Interviewer: The target is a bacterial disulphide bond isomerase DsbC/G N-terminal domain-containing protein.

Target sequence: MTKKYLAMLVFVLLAGCSSAPSKEQVKESMKKLIPVDFQVVDVRAVSQVPGLVEVVIKAGNQPMVIYMDKKAKYVLSGSLMEVDTKKNLTRETVTKYQTK

Starting minibinder: SREFNREIIRKIDEEIRKVAALIKRLGGLVPELAREFEEAKAEYKRILALLEIEDVSPALLFAQGIFVELRKELERIERERKRREGN

Computed backbone of the complex, before any changes:
């Protein structure tokens, strides 16, 4: 009995601690900056960098990546590089969402 | 893609031409917007310098937005001025 209520309480607390904004929050923020039609394809926290959110948008068939804070109040464009491997993580994400 | 970037660059260059013409027609009456225009052009040149090095598509879209908004505000000012002058 008490284990069931404890699990519910923990679940509610975890649901209240979002690590990324919703697609709708991102869309509303980015509409103020992007002058063309676009869709928000993916929004995910960047596990390697706490507090950084990776956003994939598509304008037409062109995927592109931007970075935002958890509340979608600030935006940063550029490349996220892994220093030791020199991997361009941003380019890898763009390639993953490219349609043929 | 290169094709996407070329298209946005073409659109930005068109907006720049329109904004420059509007500022010239307004003859020094919009010094703050003229300053913002020069700053936006400088940022655009920095983005173009990175074109072959990284994915600049988001930055190009943001730059396009800035020039579109400058054009809209300048057009509004020009329309208001012409209305007051009876044109």
């Amino acid at each position: 009995m008490t284990k069931k209520y404890l699990a519910m309480l923990v679940f509610v607390l975890l649901a209240g601690c979002s690590s990324a904004p919703s697609k709708e929050q991102v869309k509303e923020s980015m509409k103020k900056l992007i002058p063309v039609d676009f869709q928000v394809v993916d929004v995910r926290a960047v596990s390697q960098v706490p507090g950084l959110v990776e956003v994939v948008i598509k304008a037409g068939n062109q995927p592109m990546v931007i970075y935002m804070d958890k509340k979608a109040k600030y935006v940063l464009s550029g490349s996220l590089m892994e220093v030791d491997t020199k991997k361009n993580l941003t380019r890898e994400t763009v390639t993953k969402y490219q349609t043929k | 893609s290169r094709e996407f970037n070329r298209e946005i660059i073409r659109k930005i260059d068109e907006e720049i031409r329109k904004v420059a013409a509007l500022i010239k027609r307004l003859g020094g009456l919009v010094p703050e917007l003229a300053r913002e225009f020069e700053e936006a052009k400088a940022e655009y040149k920095r983005i173009l310098a990175l074109l072959e090095i990284e994915d600049v598509s988001p930055a190009l879209l943001f730059a396009q937005g800035i020039f579109v908004e400058l054009r809209k505000e300048l057009e509004r000012i020009e329309r208001e001025r012409k209305r007051r002058e009876g044109n």

All structures and binding outcomes here are computed predictions, not experimental measurements.

What does Q64F, in the binder's third helix, do?

Designer: It is predicted to improve binding. Glutamine rests against target P35, while phenylalanine covers both P35 and V36. These are nonpolar loop residues, so an aromatic ring probably suits them better than a polar amide. This variant becomes the template, the best design so far, on which further replacements are made.

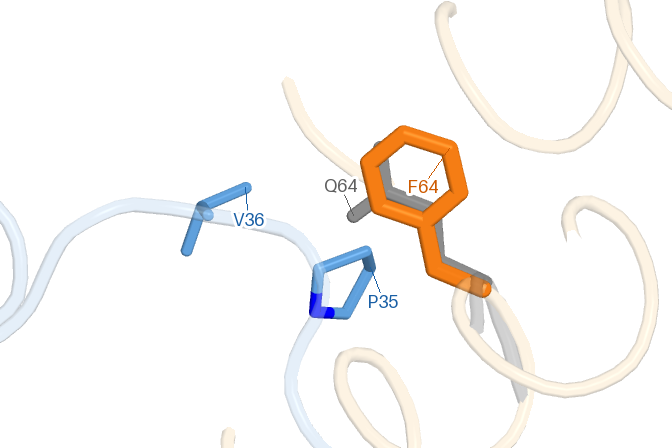
Q64F beside target P35 and V36, with the old side chain gray, the new one orange and target residues blue. Throughout, dashed lines are the polar contacts of just the one model drawn; the text counts only contacts that most of the models share.

Interviewer: What about E54V, in the loop before helix 3, with F67L in that helix?

Designer: Predicted affinity is far lower. Binder E54 only grazes target S79, and F67 has no consistent partner on the target. The variant cannot be placed reliably, and those sparse contacts do not explain why. The template stays.

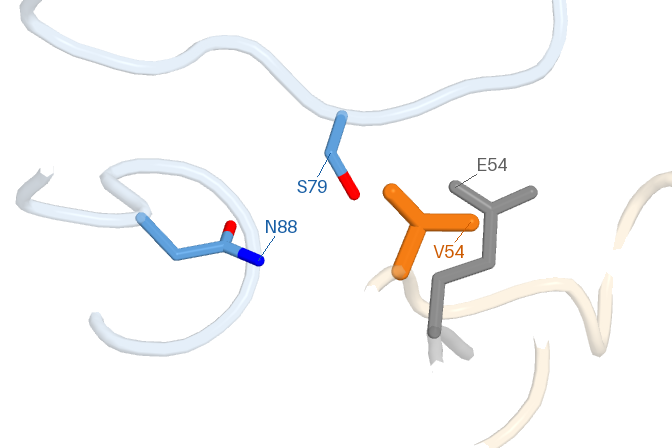
Binder E54V with target S79 and N88.

Interviewer: And F4A in helix 1, with S57V and F64I in helix 3?

Designer: That gives a large predicted loss. In the template, F4 lies against target A59, Q62 and M64, binder S57 meets target M64, and binder F64 covers target P35 and V36. No dependable binding arrangement emerges for the variant. Removing both rings plausibly costs nonpolar coverage, though the replacements cannot be judged separately.

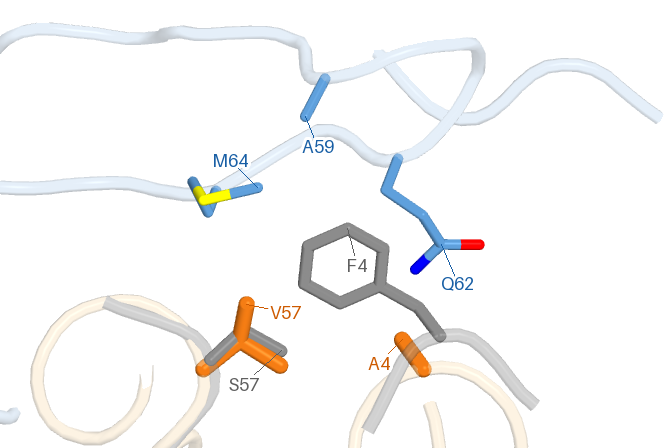
Binder F4A and S57V with target A59, Q62 and M64.

Interviewer: How does the loop replacement D55W fare with F62Y in helix 3?

Designer: The pair is predicted to impair binding severely. Binder D55 only skims target M64 and V94, but binder F62 nestles among target M30, L33, I34, I66, V75 and S77. Tyrosine's hydroxyl may be unwelcome in that mostly nonpolar patch, or tryptophan may crowd the loop. The variant's placement is too uncertain to tell.

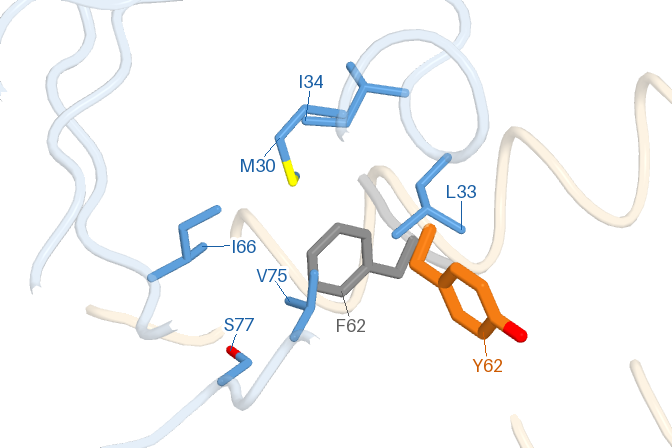
Binder F62Y among target M30, L33, I34, I66, V75 and S77.

Interviewer: What happens with S57P, P58I and G65N, all in helix 3?

Designer: There is a predicted gain, and this becomes the template. Binder P57 keeps serine's contact with target M64 and adds Q62. Binder I58, like the proline before it, meets target M64 and I66. Where glycine hardly reached target L33 and P35, binder N65 rests on both and hydrogen-bonds to the target's K32 backbone.

Elsewhere, binder L61 picks up target V36, binder L61 and F62 lose target I34, and binder S1 gives up a hydrogen bond to target Q62. Filling the space beside glycine may help, but the credit belongs to the set.

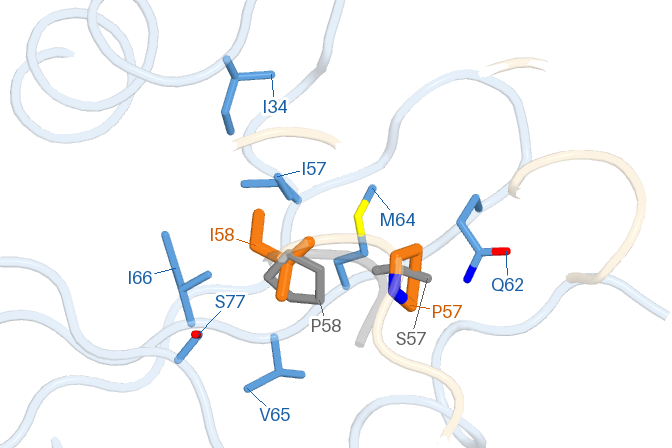
Binder P58I and S57P with nearby target residues, including Q62, M64 and I66.

Interviewer: What of F4N, E54Q and F62W together?

Designer: Predicted affinity falls sharply. Binder E54 has just a glancing contact with target S79, whereas binder F4 sits on target A59, Q62 and M64, and binder F62 on target M30, L33 and V75. The variant has no trustworthy modelled fit. Asparagine may be too small and polar for the first patch, and tryptophan too bulky for the second.

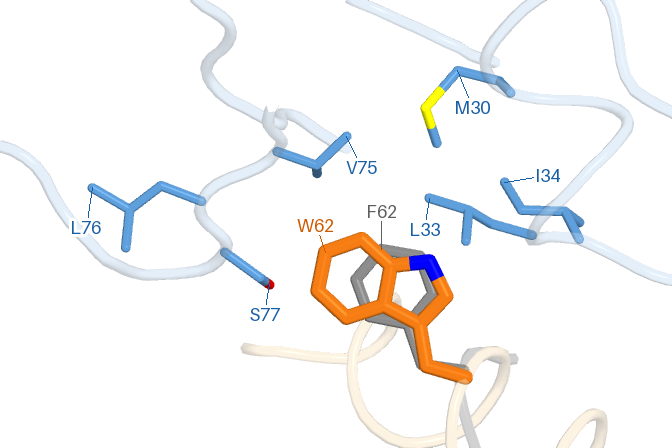
Binder F62W with target M30, L33, I34, V75, L76 and S77.

Interviewer: Suppose helix 1 takes N5I and helix 3 takes A59K?

Designer: The predicted loss is large. Neither original residue engages the target consistently, nor does the new isoleucine. Binder K59 gains a hydrogen bond to target S77, binder E54 a salt bridge to target R91, and binder I58 a contact with target I34. These additions leave the loss unexplained: more contacts need not mean a better design.

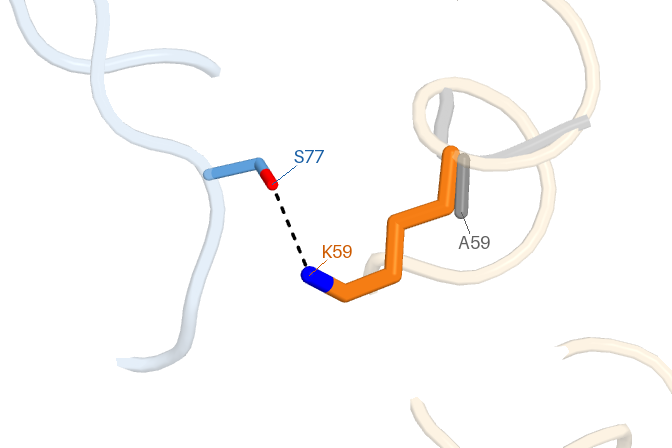
Binder A59K beside target S77.

Interviewer: What do L29A, in a binder loop, and I66A, in helix 3, do?

Designer: They are predicted to impair binding. Neither position holds a contact with the target before or after, so the interface offers no explanation. Trimming large hydrophobic side chains might weaken the binder's own packing.

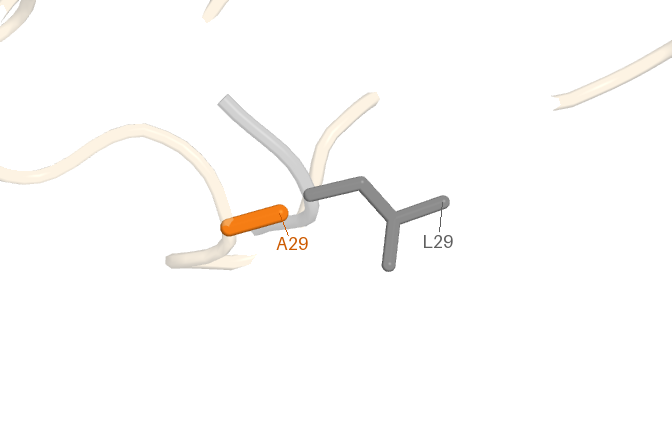
Binder L29A, with no target residue close enough to be drawn.

Interviewer: And E54V by itself?

Designer: Predicted affinity is lower, so the template keeps glutamate. E54 brushes target S79, while valine finds no lasting partner, and binder F4 loses its contact with target M64. In this setting, the loop seems to gain a nonpolar side chain without anywhere to bury it.

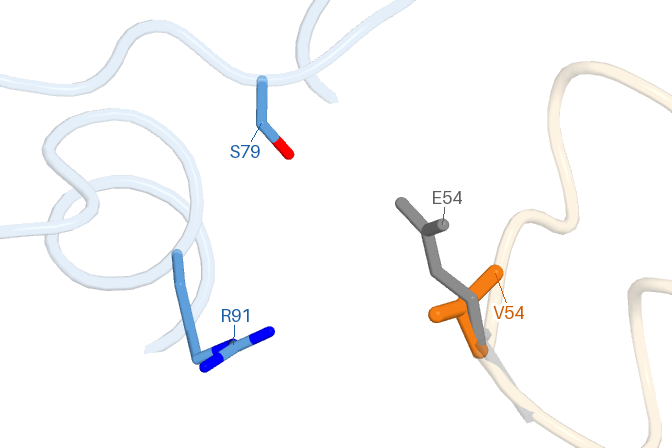
Binder E54V with target S79 and R91.

Interviewer: How about S1T at the binder's N-terminus, with F62E and N65M?

Designer: A large loss is predicted. In the template, the S1 backbone bonds to target Q62, binder F62 lies against target M30, L33 and V75, and binder N65 bonds to the target's K32 backbone. The variant's position is unresolved. Burying glutamate's charge in the nonpolar patch would probably be costly, and methionine cannot donate asparagine's side-chain hydrogen bond.

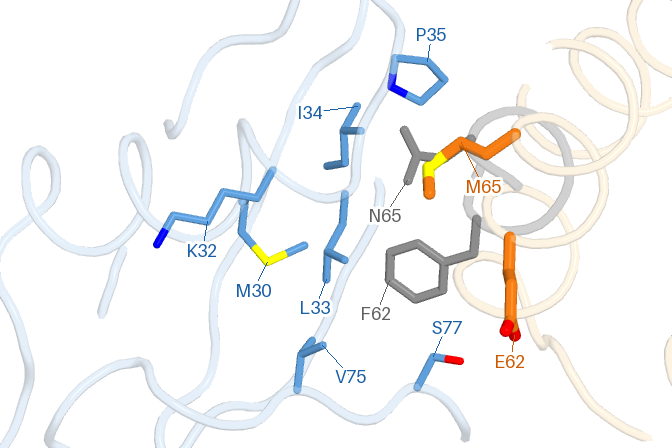
Binder N65M and F62E with target residues including M30, K32, L33, P35 and V75.

Interviewer: What comes of F62Y, F64Q and N65V along helix 3?

Designer: They are predicted to impair binding greatly. The original residues together cover target M30, K32, L33, P35, V36 and V75, and no convincing complex emerges without them. F64Q reverses an earlier predicted gain, and valine lacks asparagine's amide. Every variant replacing binder F62 so far fares badly, suggesting a close fit for phenylalanine, although none changes it alone.

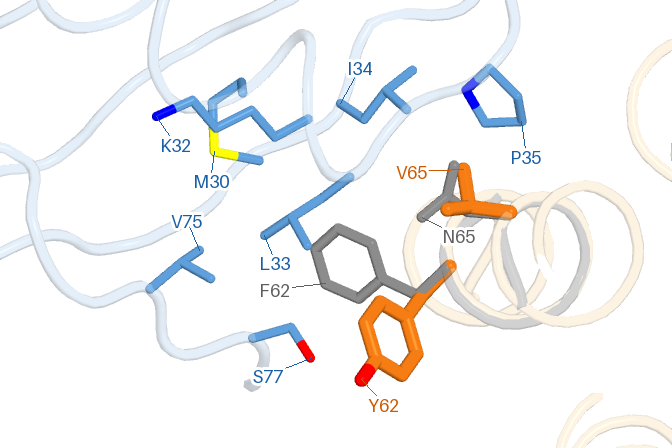
Binder N65V and F62Y, laid onto the earlier design's pose, with target residues including M30, K32, L33 and V75.

Interviewer: And S1Q with V68E and E69P, further along helix 3?

Designer: Predicted affinity is much lower. Binder S1 bonds through its backbone to target Q62, while binder V68 and E69 lightly touch target P35 and K32, respectively. The new contacts cannot be assigned reliably. Proline within a helix removes a backbone hydrogen bond, so distortion of helix 3 is one possible cause.

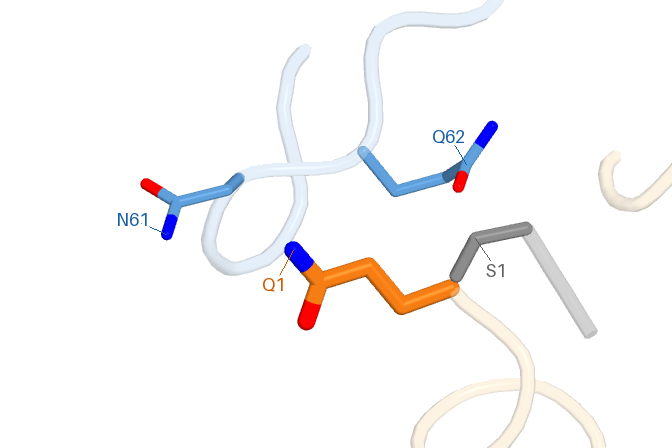
Binder S1Q with target N61 and Q62.

Interviewer: What if A59K is paired with the loop replacement L50N?

Designer: This pair is predicted to improve binding, and both enter the template. Binder position 50 has no regular target contact as either residue, and K59 just reaches target S77, where alanine had no stable contact. The new bonds arise between those positions: binder E54 forms a hydrogen bond to target N88 and a salt bridge to R91, and binder D55 bonds to the target's G78 backbone.

The loop may be settling differently. Since A59K also appears in a large predicted loss alongside N5I, the lysine cannot simply be called beneficial.

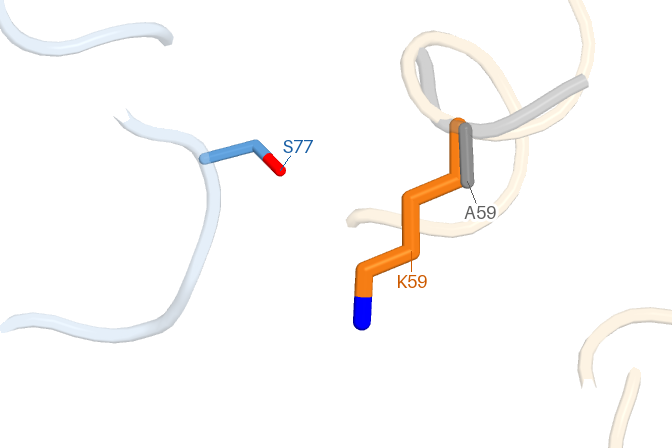
Binder A59K near target S77.

Interviewer: What follows from F4Q and D55S?

Designer: A steep predicted loss. Binder F4 covers target A59, Q62 and M64, whereas glutamine merely grazes target Q62 and Q98. Binder S55 stays against target G78 but lacks aspartate's hydrogen bond to its backbone. Binder N65 also loses its bond to target K32, though binder L61 gains target I34. Reduced packing and lost hydrogen bonds could both contribute.

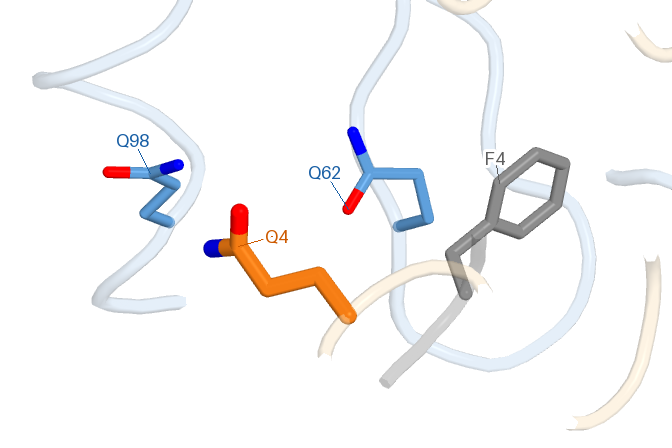
Binder F4Q with target Q62 and Q98, the old binder laid onto the new pose.

Interviewer: How do S1H, F4S and D55H compare with the template?

Designer: Their predicted affinity is far lower. Binder H1 loses the backbone bond to target Q62, and binder S4 only skims target N61 and Q62. Binder H55 remains against target G78, but exchanges the bond there for a backbone hydrogen bond to target S77. Packing also shifts around binder E54, I58 and L61. Again, a polar residue at position 4 seems a poor substitute for the ring, though it is not the only change.

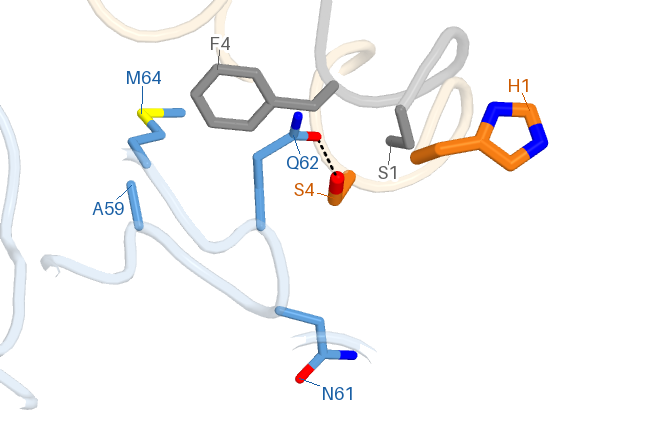
Binder F4S and S1H with target A59, N61, Q62 and M64.

Interviewer: What does E54V do together with V68I?

Designer: Predicted affinity is higher, making this the template. Binder position 54 gives up hydrogen bonds to target S79 and N88 and the salt bridge to R91, and valine instead nestles against T90, R91 and V94 on a target helix. Binder I68 reaches target P35, which the shorter valine did not hold, and the binder's E52 backbone bonds to target R91.

E54V alone gave a predicted loss on an earlier template, where valine found no partner. Perhaps the loop presents it differently with N50 and K59 in place, or perhaps I68 supplies the gain.

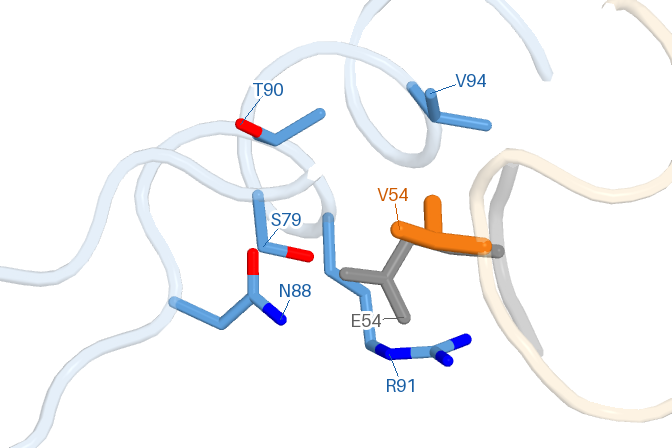
Binder E54V with target S79, N88, T90, R91 and V94.

Interviewer: And S1Y with V54D?

Designer: That variant is predicted to impair binding. Binder D54 trades valine's packing against target T90, R91 and V94 for a hydrogen bond to N88 and a salt bridge to R91. Binder Y1 loses serine's backbone bond to target Q62, and binder E52 loses its own to target R91, although binder D55 gains a bond to target S77. The new polar contacts may not repay those losses and the cost of shedding water.

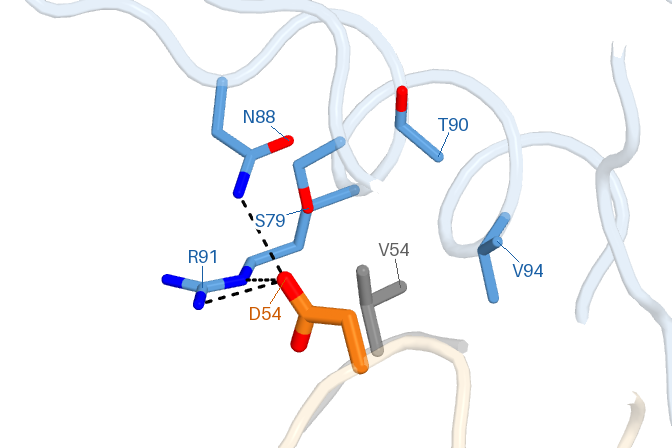
Binder V54D with target S79, N88, T90, R91 and V94.

Interviewer: What about L61I alone, in helix 3?

Designer: It brings a large predicted loss. Binder L61 spans target V36 and M64, and with isoleucine the binder has no reliable placement. The two side chains are the same size, but isoleucine branches nearer the backbone and favors helices less. Shape, beyond hydrophobicity, therefore appears to matter here.

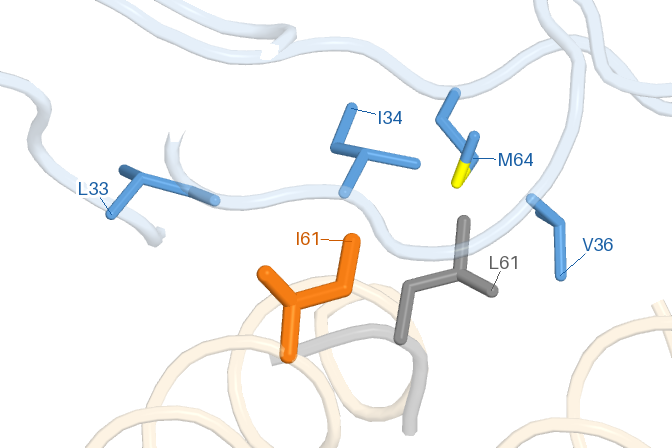
Binder L61I with target L33, I34, V36 and M64.

Interviewer: How does D55H fare with P57W?

Designer: Binding is predicted to be strongly impaired, and the template stands. Binder D55 bonds to the target's G78 backbone, and binder P57 fits against target Q62 and M64. How the variant would sit is unclear. Histidine lacked that G78 bond in an earlier variant, and tryptophan may be too large for proline's place.

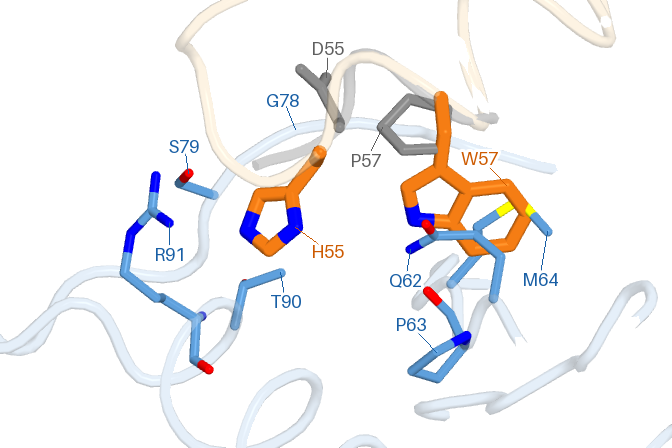
Binder P57W and D55H, laid onto the earlier design's pose, with target residues including Q62, M64 and G78.

Interviewer: Which design is best overall?

Designer: The one carrying L50N, E54V, S57P, P58I, A59K, Q64F, G65N and V68I. Its predicted affinity is far higher than the starting design's, and its interface is modelled with confidence.

Final sequence: SREFNREIIRKIDEEIRKVAALIKRLGGLVPELAREFEEAKAEYKRILANLEIVDVPIKLLFAFNIFIELRKELERIERERKRREGN

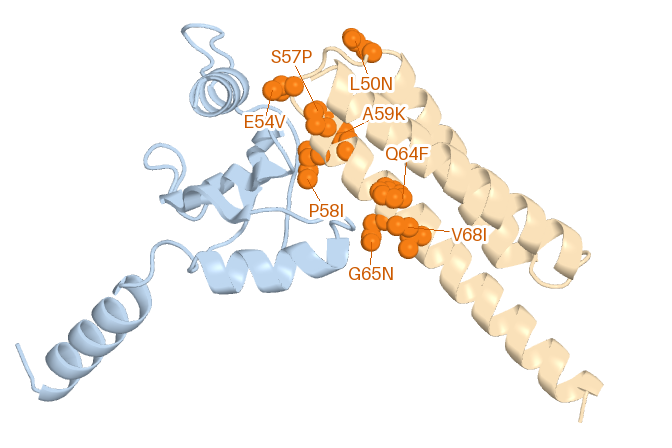
The whole final complex, with the target pale blue, the binder pale orange and side chains that differ from the start as orange spheres.

Interviewer: What does this target want from a binder?

Designer: The predictions favor a closely fitted nonpolar face on helix 3. Binder P57, I58 and L61 gather around M64 on a target strand, with leucine preferred to isoleucine at 61. Binder F62 covers target M30, L33 and V75, while binder F64 meets target P35 and V36, joined at P35 by binder I68. From helix 1, F4 adds a ring against target A59 and Q62. The evidence is cleanest for binder F64 and L61, where single replacements isolate the effect.

Around that face, the favored design has short polar side chains that bond to the target's backbone: binder N65 to target K32, and binder D55 to target G78. The backbones of binder S1 and E52 bond to target Q62 and R91, respectively. Valine appears to suit binder position 54 when it can reach target T90, R91 and V94.

Judging mostly from combined replacements, the predictions argue against small or polar residues at binder position 4, added charge, polarity or bulk at 62, large rings at 55 and 57, and proline at 69. They favor keeping the fitted nonpolar contacts over trading them for extra hydrogen bonds or salt bridges.